The target was deoxycytidylate deaminase from Emalynvirus.

Target sequence: MQESSEDYAMTRPDRDSWLMDMARLVAQRSTCSRLHVGAIAVRGGQILSAGYNGAPSGLPHCVHTGDEPCRSSVHAEVNVIASAAKYGVSLLGASVYVTDSPCPACAGLLINAGIAELSYDRLYRDTTGLYWLQEAGVETQWLGSERNR

Starting nanobody, numbered sequentially along the chain: QVQLVESGGGLVQAGGSLRLSCAASGRTFSIAAMGWFRQAQGKEREFVATINIVEDKIYYTNSVKGRFTISRDDATNTVYLQMNSLKPEDTAIYYCAATTGFLGDYYYDPSKYKYWGQGTQVTVSS

All structures and binding effects described here were computed, and however reasonable they seem, none was measured.

## Design 1: V54M

V54, in the binder's CDR2, packed against target residues L123 and W142. In the presence of V54M, predicted binding appeared diminished. Methionine reached the target's Y120 and kept W142 but lost L123, while binder S30 gained contact with target Q141. A long, flexible side chain probably fitted this spot less snugly than a compact one.

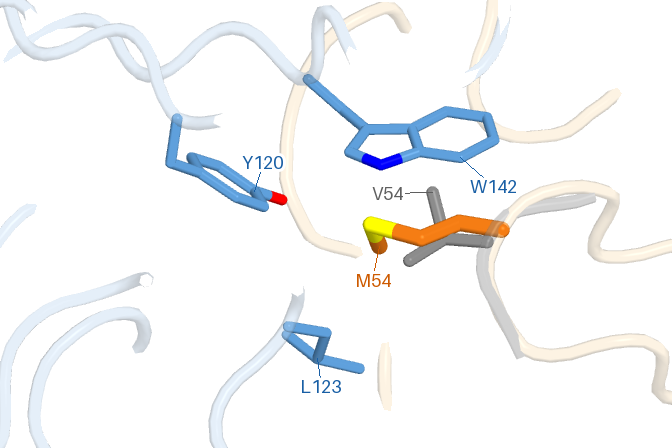
V54M beside target Y120, L123 and W142, with the old side chain gray, the new one orange and target residues blue. In every panel, a dashed line is a polar contact in that particular model; the text goes by what most predictions agree on, which may be fewer bonds.

## Design 2: V54P

The same valine, lying against target L123 and W142, was changed to proline. With V54P present, the binder's hold was predicted to tighten. Proline kept both contacts, and binder F29 now also touched target L143. The small ring may have stiffened the loop while preserving its nonpolar fit. This design became the parent sequence.

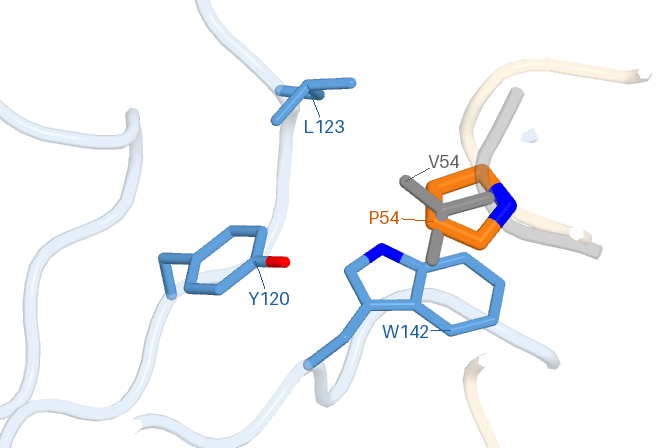
V54P with target Y120, L123 and W142.

## Design 3: R27H/K112R

Binder R27, in CDR1, formed salt bridges with target D14 and D16 and a hydrogen bond to Q141, whereas K112, in CDR3, only grazed target E135. When R27H/K112R was introduced, the computed verdict was severe impairment. No reliable binding arrangement emerged. Histidine is shorter than arginine and mostly uncharged, so loss of the salt bridges was the likelier cause, although the substitutions were not separated.

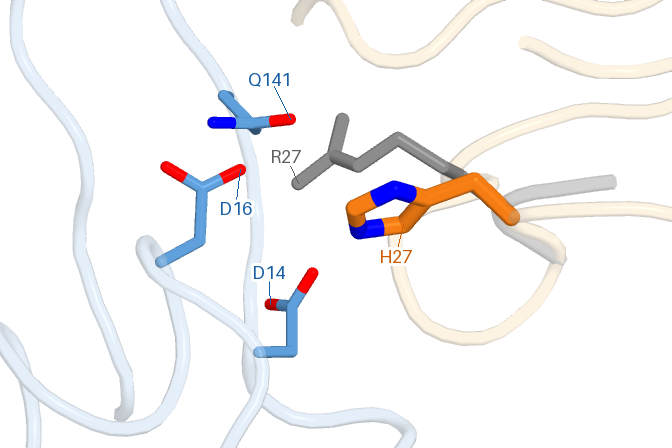
R27H with target D14, D16 and Q141.

## Design 4: F102Q

Binder F102, in CDR3, nestled among target L123, T127, L130, Y131 and Q134, and its backbone formed hydrogen bonds to Q134 and T140. Against the parent sequence, F102Q likely lost on binding by a wide margin. The binder could not be placed with confidence. A polar amide was presumably a poor replacement for an aromatic ring in this largely hydrophobic pocket.

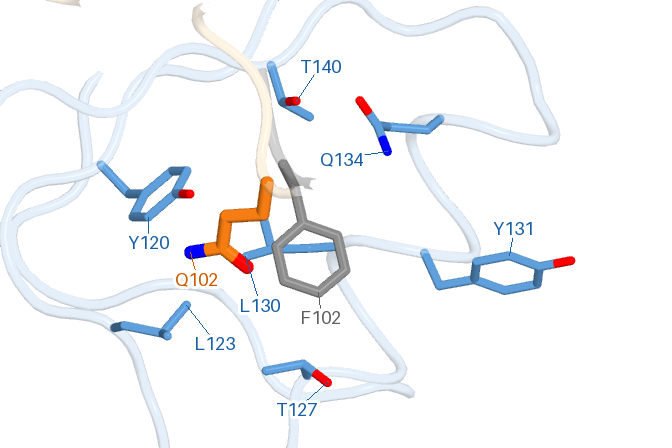
F102Q, overlaid on the earlier design's pose, with target Y120, L123, T127, L130, Y131, Q134 and T140.

## Design 5: P54Y/T100S

Binder P54 rested on target L123 and W142, and T100, in CDR3, made a backbone-to-backbone hydrogen bond with that tryptophan. With P54Y/T100S, modelled binding appeared greatly diminished, and the position of the binder became uncertain. Serine could in principle keep a backbone bond, so crowding by tyrosine seemed the stronger explanation. That agreed with the methionine result, but a contribution from T100S could not be excluded.

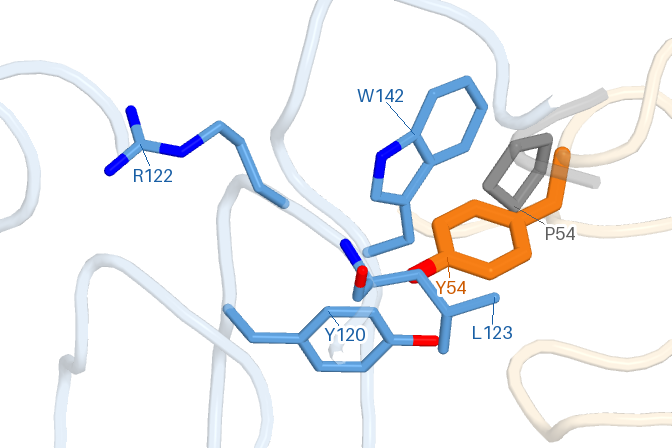
P54Y with target Y120, R122, L123 and W142.

## Design 6: A32E/F102L

Binder A32, in CDR1, lay against target W142, while F102 occupied the pocket around target L130 and Y131. Given A32E/F102L, the hold on the target was expected to loosen sharply. No dependable model of the complex resulted. Glutamate brought bulk and charge to a close nonpolar contact, and leucine lacked the flat face of phenylalanine. Either could have been responsible.

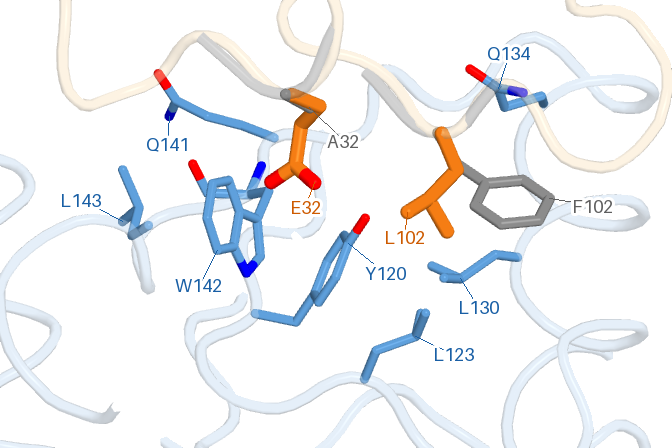
A32E/F102L, overlaid on the earlier design's pose, with target Y120, L123, L130, Q134, Q141, W142 and L143.

## Design 7: F29W/T100N

Binder F29, in CDR1, touched target D14, L143 and E146 and made a backbone hydrogen bond to S145. Binder T100 paired with the backbone of target W142. For F29W/T100N, the predicted verdict was improvement.

Tryptophan retained only the D14 and L143 contacts. Asparagine preserved the backbone pairing and added both packing and a hydrogen bond with target Q141, while binder Y106 gained contact with target Q134. The short amide seemed well suited to the neighboring glutamine, though the gain could not be assigned to either substitution alone. Both joined V54P in the new parent sequence.

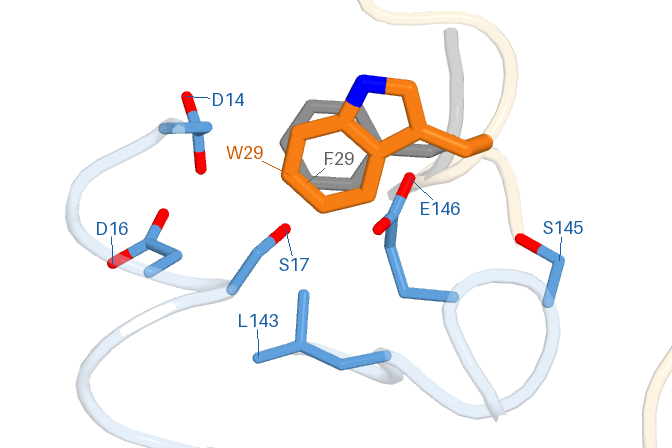
F29W with target D14, D16, S17, L143, S145 and E146.

## Design 8: I53A/K112T

Binder I53, in CDR2, pressed against target W142, and K112 merely brushed target Q134. Compared with the parent sequence, I53A/K112T was predicted to lose heavily on binding. It yielded no trustworthy placement. Trimming isoleucine to a methyl group probably uncovered part of the tryptophan ring, although the effect of K112T was not isolated.

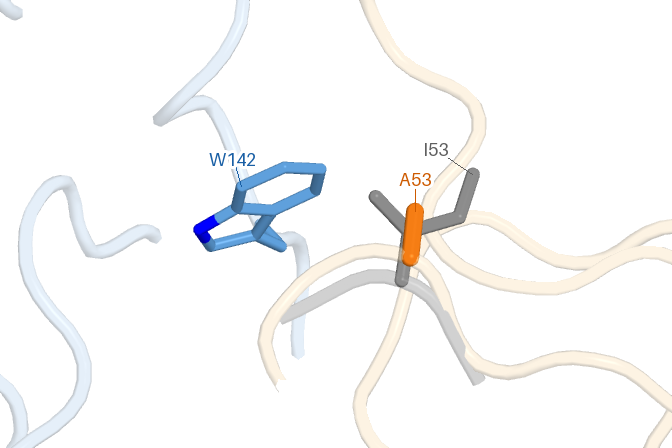
I53A, overlaid on the earlier design's pose, with target W142.

## Design 9: I31Y/N100M

Binder I31, in CDR1, made only glancing contact with target W142, whereas N100 engaged target Q141 and the W142 backbone. In the presence of I31Y/N100M, computed binding appeared much weaker. Tyrosine added no real contact, and methionine kept the backbone bond but lost Q141. The binder also shifted, and its R27 lost the salt bridge to target D14. Removal of the amide offered a plausible cause, but the bulkier tyrosine may also have contributed.

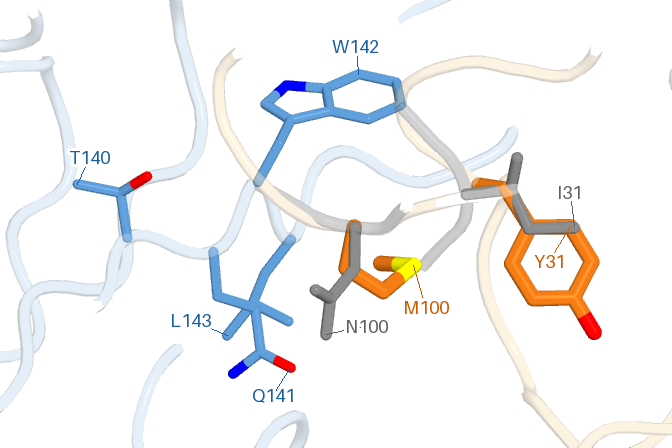
I31Y/N100M with target T140, Q141, W142 and L143.

## Design 10: W29K/N100A

Binder W29 lay on target D14 and L143, and N100 bonded to target Q141 and W142. With W29K/N100A in place, the hold was predicted to loosen considerably.

Lysine moved toward target S145 and E146 and came close to the like charge of R149, while alanine scarcely reached the target strand. Binder S30 gained a hydrogen bond to target Q141, and F102 regained target L123. However, three links from binder to target disappeared: R27 to D14, F102 to T140, and a hydrogen bond from D105 to Y131. Repulsion and lost strand contacts may both have mattered.

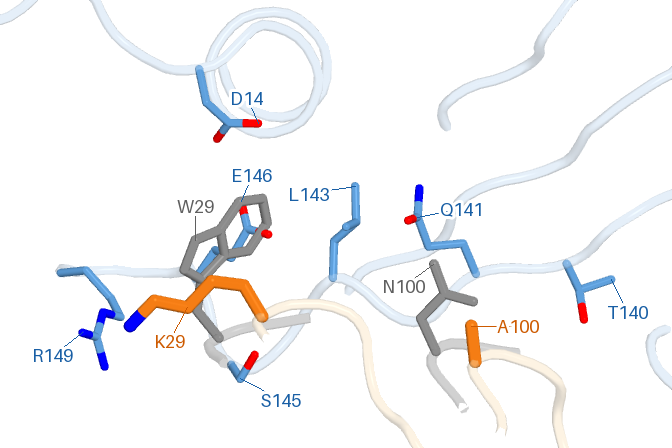
W29K/N100A with target D14, T140, Q141, L143, S145, E146 and R149.

## Design 11: A32W/F102Y

Binder A32 sat against target W142. Binder F102 contacted target T127, L130 and Y131, with backbone bonds to Q134 and T140. On introduction of A32W/F102Y, the modelled verdict was major impairment. No convincing complex was obtained. Tryptophan may have been too large for the space alanine occupied, and tyrosine added a hydroxyl to a mostly nonpolar pocket. This design could not distinguish the two effects.

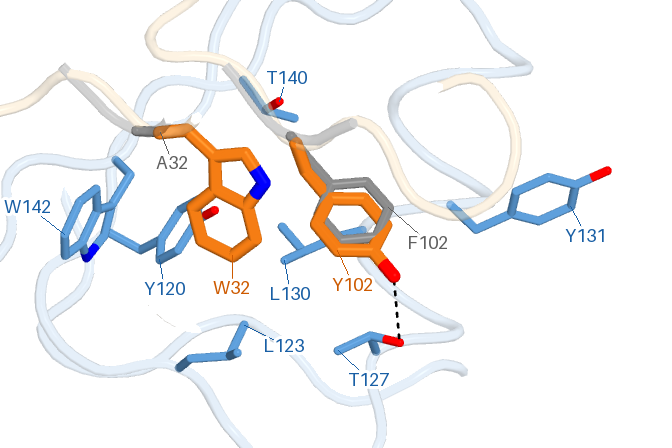
A32W/F102Y with target Y120, L123, T127, L130, Y131, T140 and W142.

## Design 12: G101R

Binder G101, in CDR3, lightly touched target T140 and Q141. Against the parent sequence, G101R likely lost on binding, and by a large amount. Arginine formed a salt bridge with target E139, and binder S30 and F102 picked up target Q141 and L123, respectively. Yet binder R27 lost target D14, W29 lost L143, and F102 lost its backbone bond to T140. Accommodating a side chain here apparently cost more than the new salt bridge repaid.

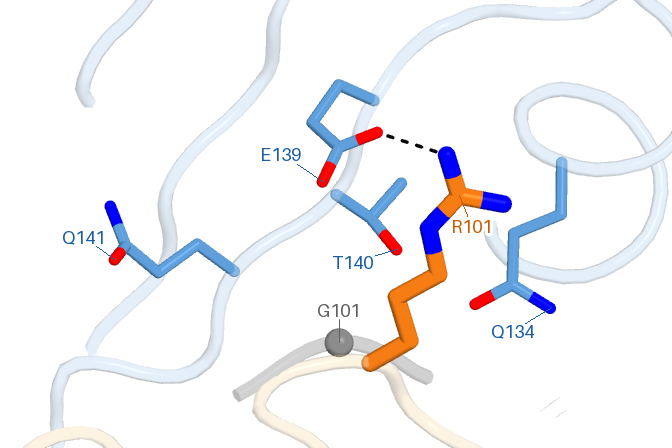
G101R with target Q134, E139, T140 and Q141.

## Design 13: G104M

Binder G104, also in CDR3, had only marginal contact with target Y131. With G104M, predicted binding appeared strongly diminished, and the binder found no well-defined position. So slight a contact did not explain the result. Glycine may have permitted a loop shape or a close approach to the target helix that methionine could not.

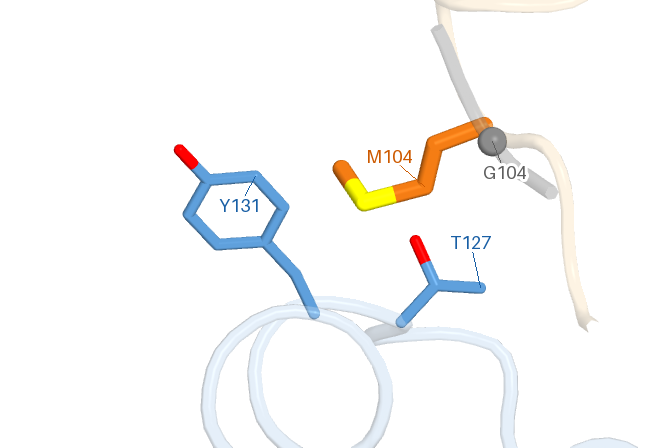
G104M with target T127 and Y131.

## Design 14: I53N

Binder I53, which flanked target W142, was replaced by asparagine. Once I53N was present, the hold was expected to loosen markedly. Asparagine still touched W142, so the contacts alone did not account for the loss. A polar amide probably covered the aromatic ring less favorably than isoleucine, consistent with the result for I53A/K112T.

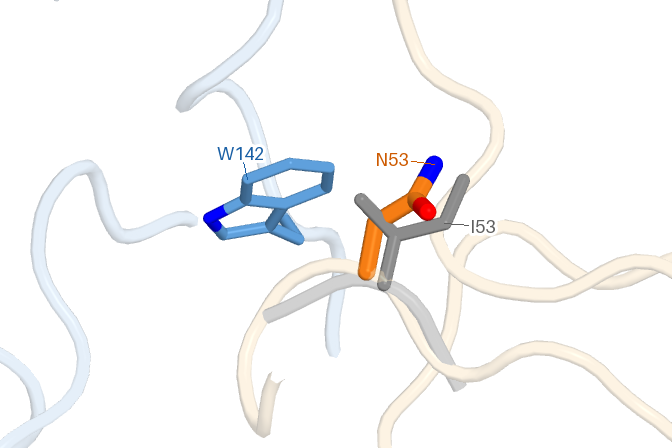
I53N with target W142.

## Design 15: N100H

Binder N100 packed and hydrogen-bonded with target Q141 and paired with the W142 backbone. When N100H was introduced, the predicted verdict was severe impairment. The binding arrangement could no longer be modelled reliably. Histidine can form hydrogen bonds, but its ring may have been too bulky beside the strand. Together with the methionine and alanine designs, this suggested that both size and polarity mattered.

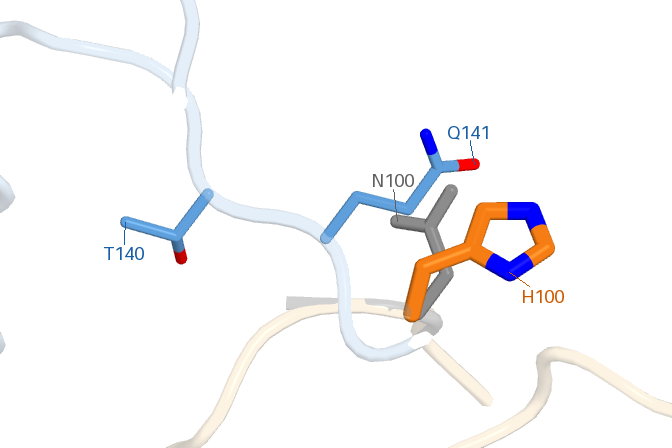
N100H, overlaid on the earlier design's pose, with target T140 and Q141.

## Design 16: F102Y

Binder F102, which packed on target T127, L130 and Y131 and bonded through its backbone to Q134 and T140, was changed to tyrosine alone. Against the parent sequence, F102Y was predicted to lose badly on binding.

Tyrosine formed a hydrogen bond to T127 and still touched L130, but the Y131 packing and both backbone bonds were lost. Binder D105 also lost a hydrogen bond to target Y131. Satisfying the hydroxyl probably displaced the ring and its loop. A defined complex nevertheless remained, suggesting that A32W had added damage of its own in design 11.

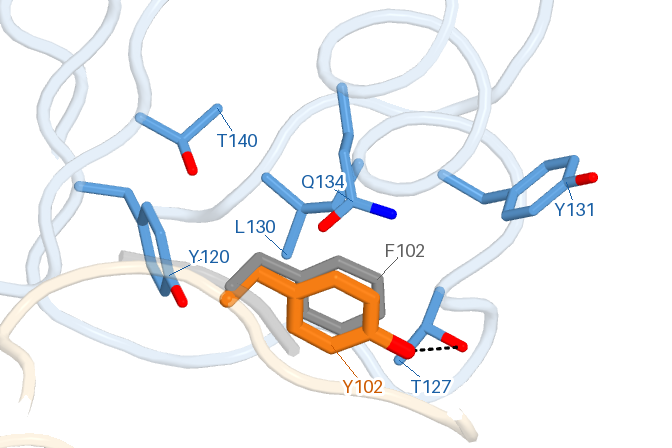
F102Y with target Y120, T127, L130, Y131, Q134 and T140.

## The final design

The best design was design 7, carrying F29W/V54P/T100N. It was predicted to bind far better than the starting nanobody, with moderate confidence in the modelled interface.

Final sequence: QVQLVESGGGLVQAGGSLRLSCAASGRTWSIAAMGWFRQAQGKEREFVATINIPEDKIYYTNSVKGRFTISRDDATNTVYLQMNSLKPEDTAIYYCAATNGFLGDYYYDPSKYKYWGQGTQVTVSS

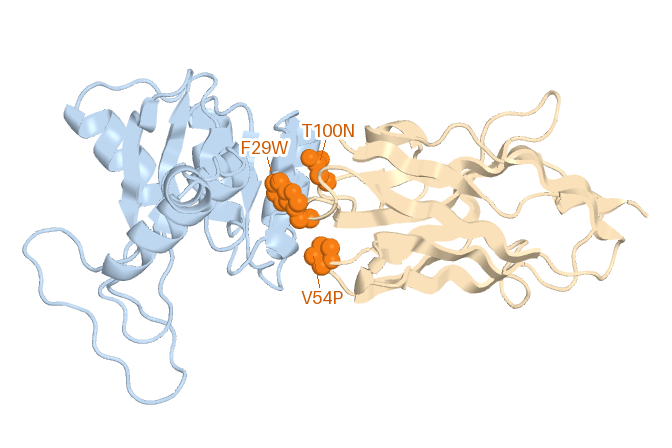
The whole final complex, with the target pale blue, the binder pale orange and side chains that differ from the start as orange spheres.

## What the predictions favored

The predictions favored a close nonpolar fit around target W142, supplied by a small A32, a hydrophobic I53 and a compact P54. Along the same target strand, they favored the short amide of binder N100 beside Q141, with backbone pairing to W142. The pocket at target T127, L130 and Y131 preferred phenylalanine at binder position 102, and even an added hydroxyl was costly.

Around this core, the best model placed a positive R27 against target D14 and D16 and an aromatic W29 on D14 and L143. Binder D105 and Y106 engaged the target helix at Y131, binder E55 touched target L123, and binder K114 paired with target E139, although these four binder positions were never varied.

The predictions argued against long or bulky residues at binder positions 54 and 100, polar groups at 53 and 102, and replacement of the glycines at 101 and 104. Paired substitutions gave less certain warnings against enlarging A32, removing the charge at 27 or placing lysine at 29. A new hydrogen bond or salt bridge was not favored when it came at the expense of existing packing and backbone bonds.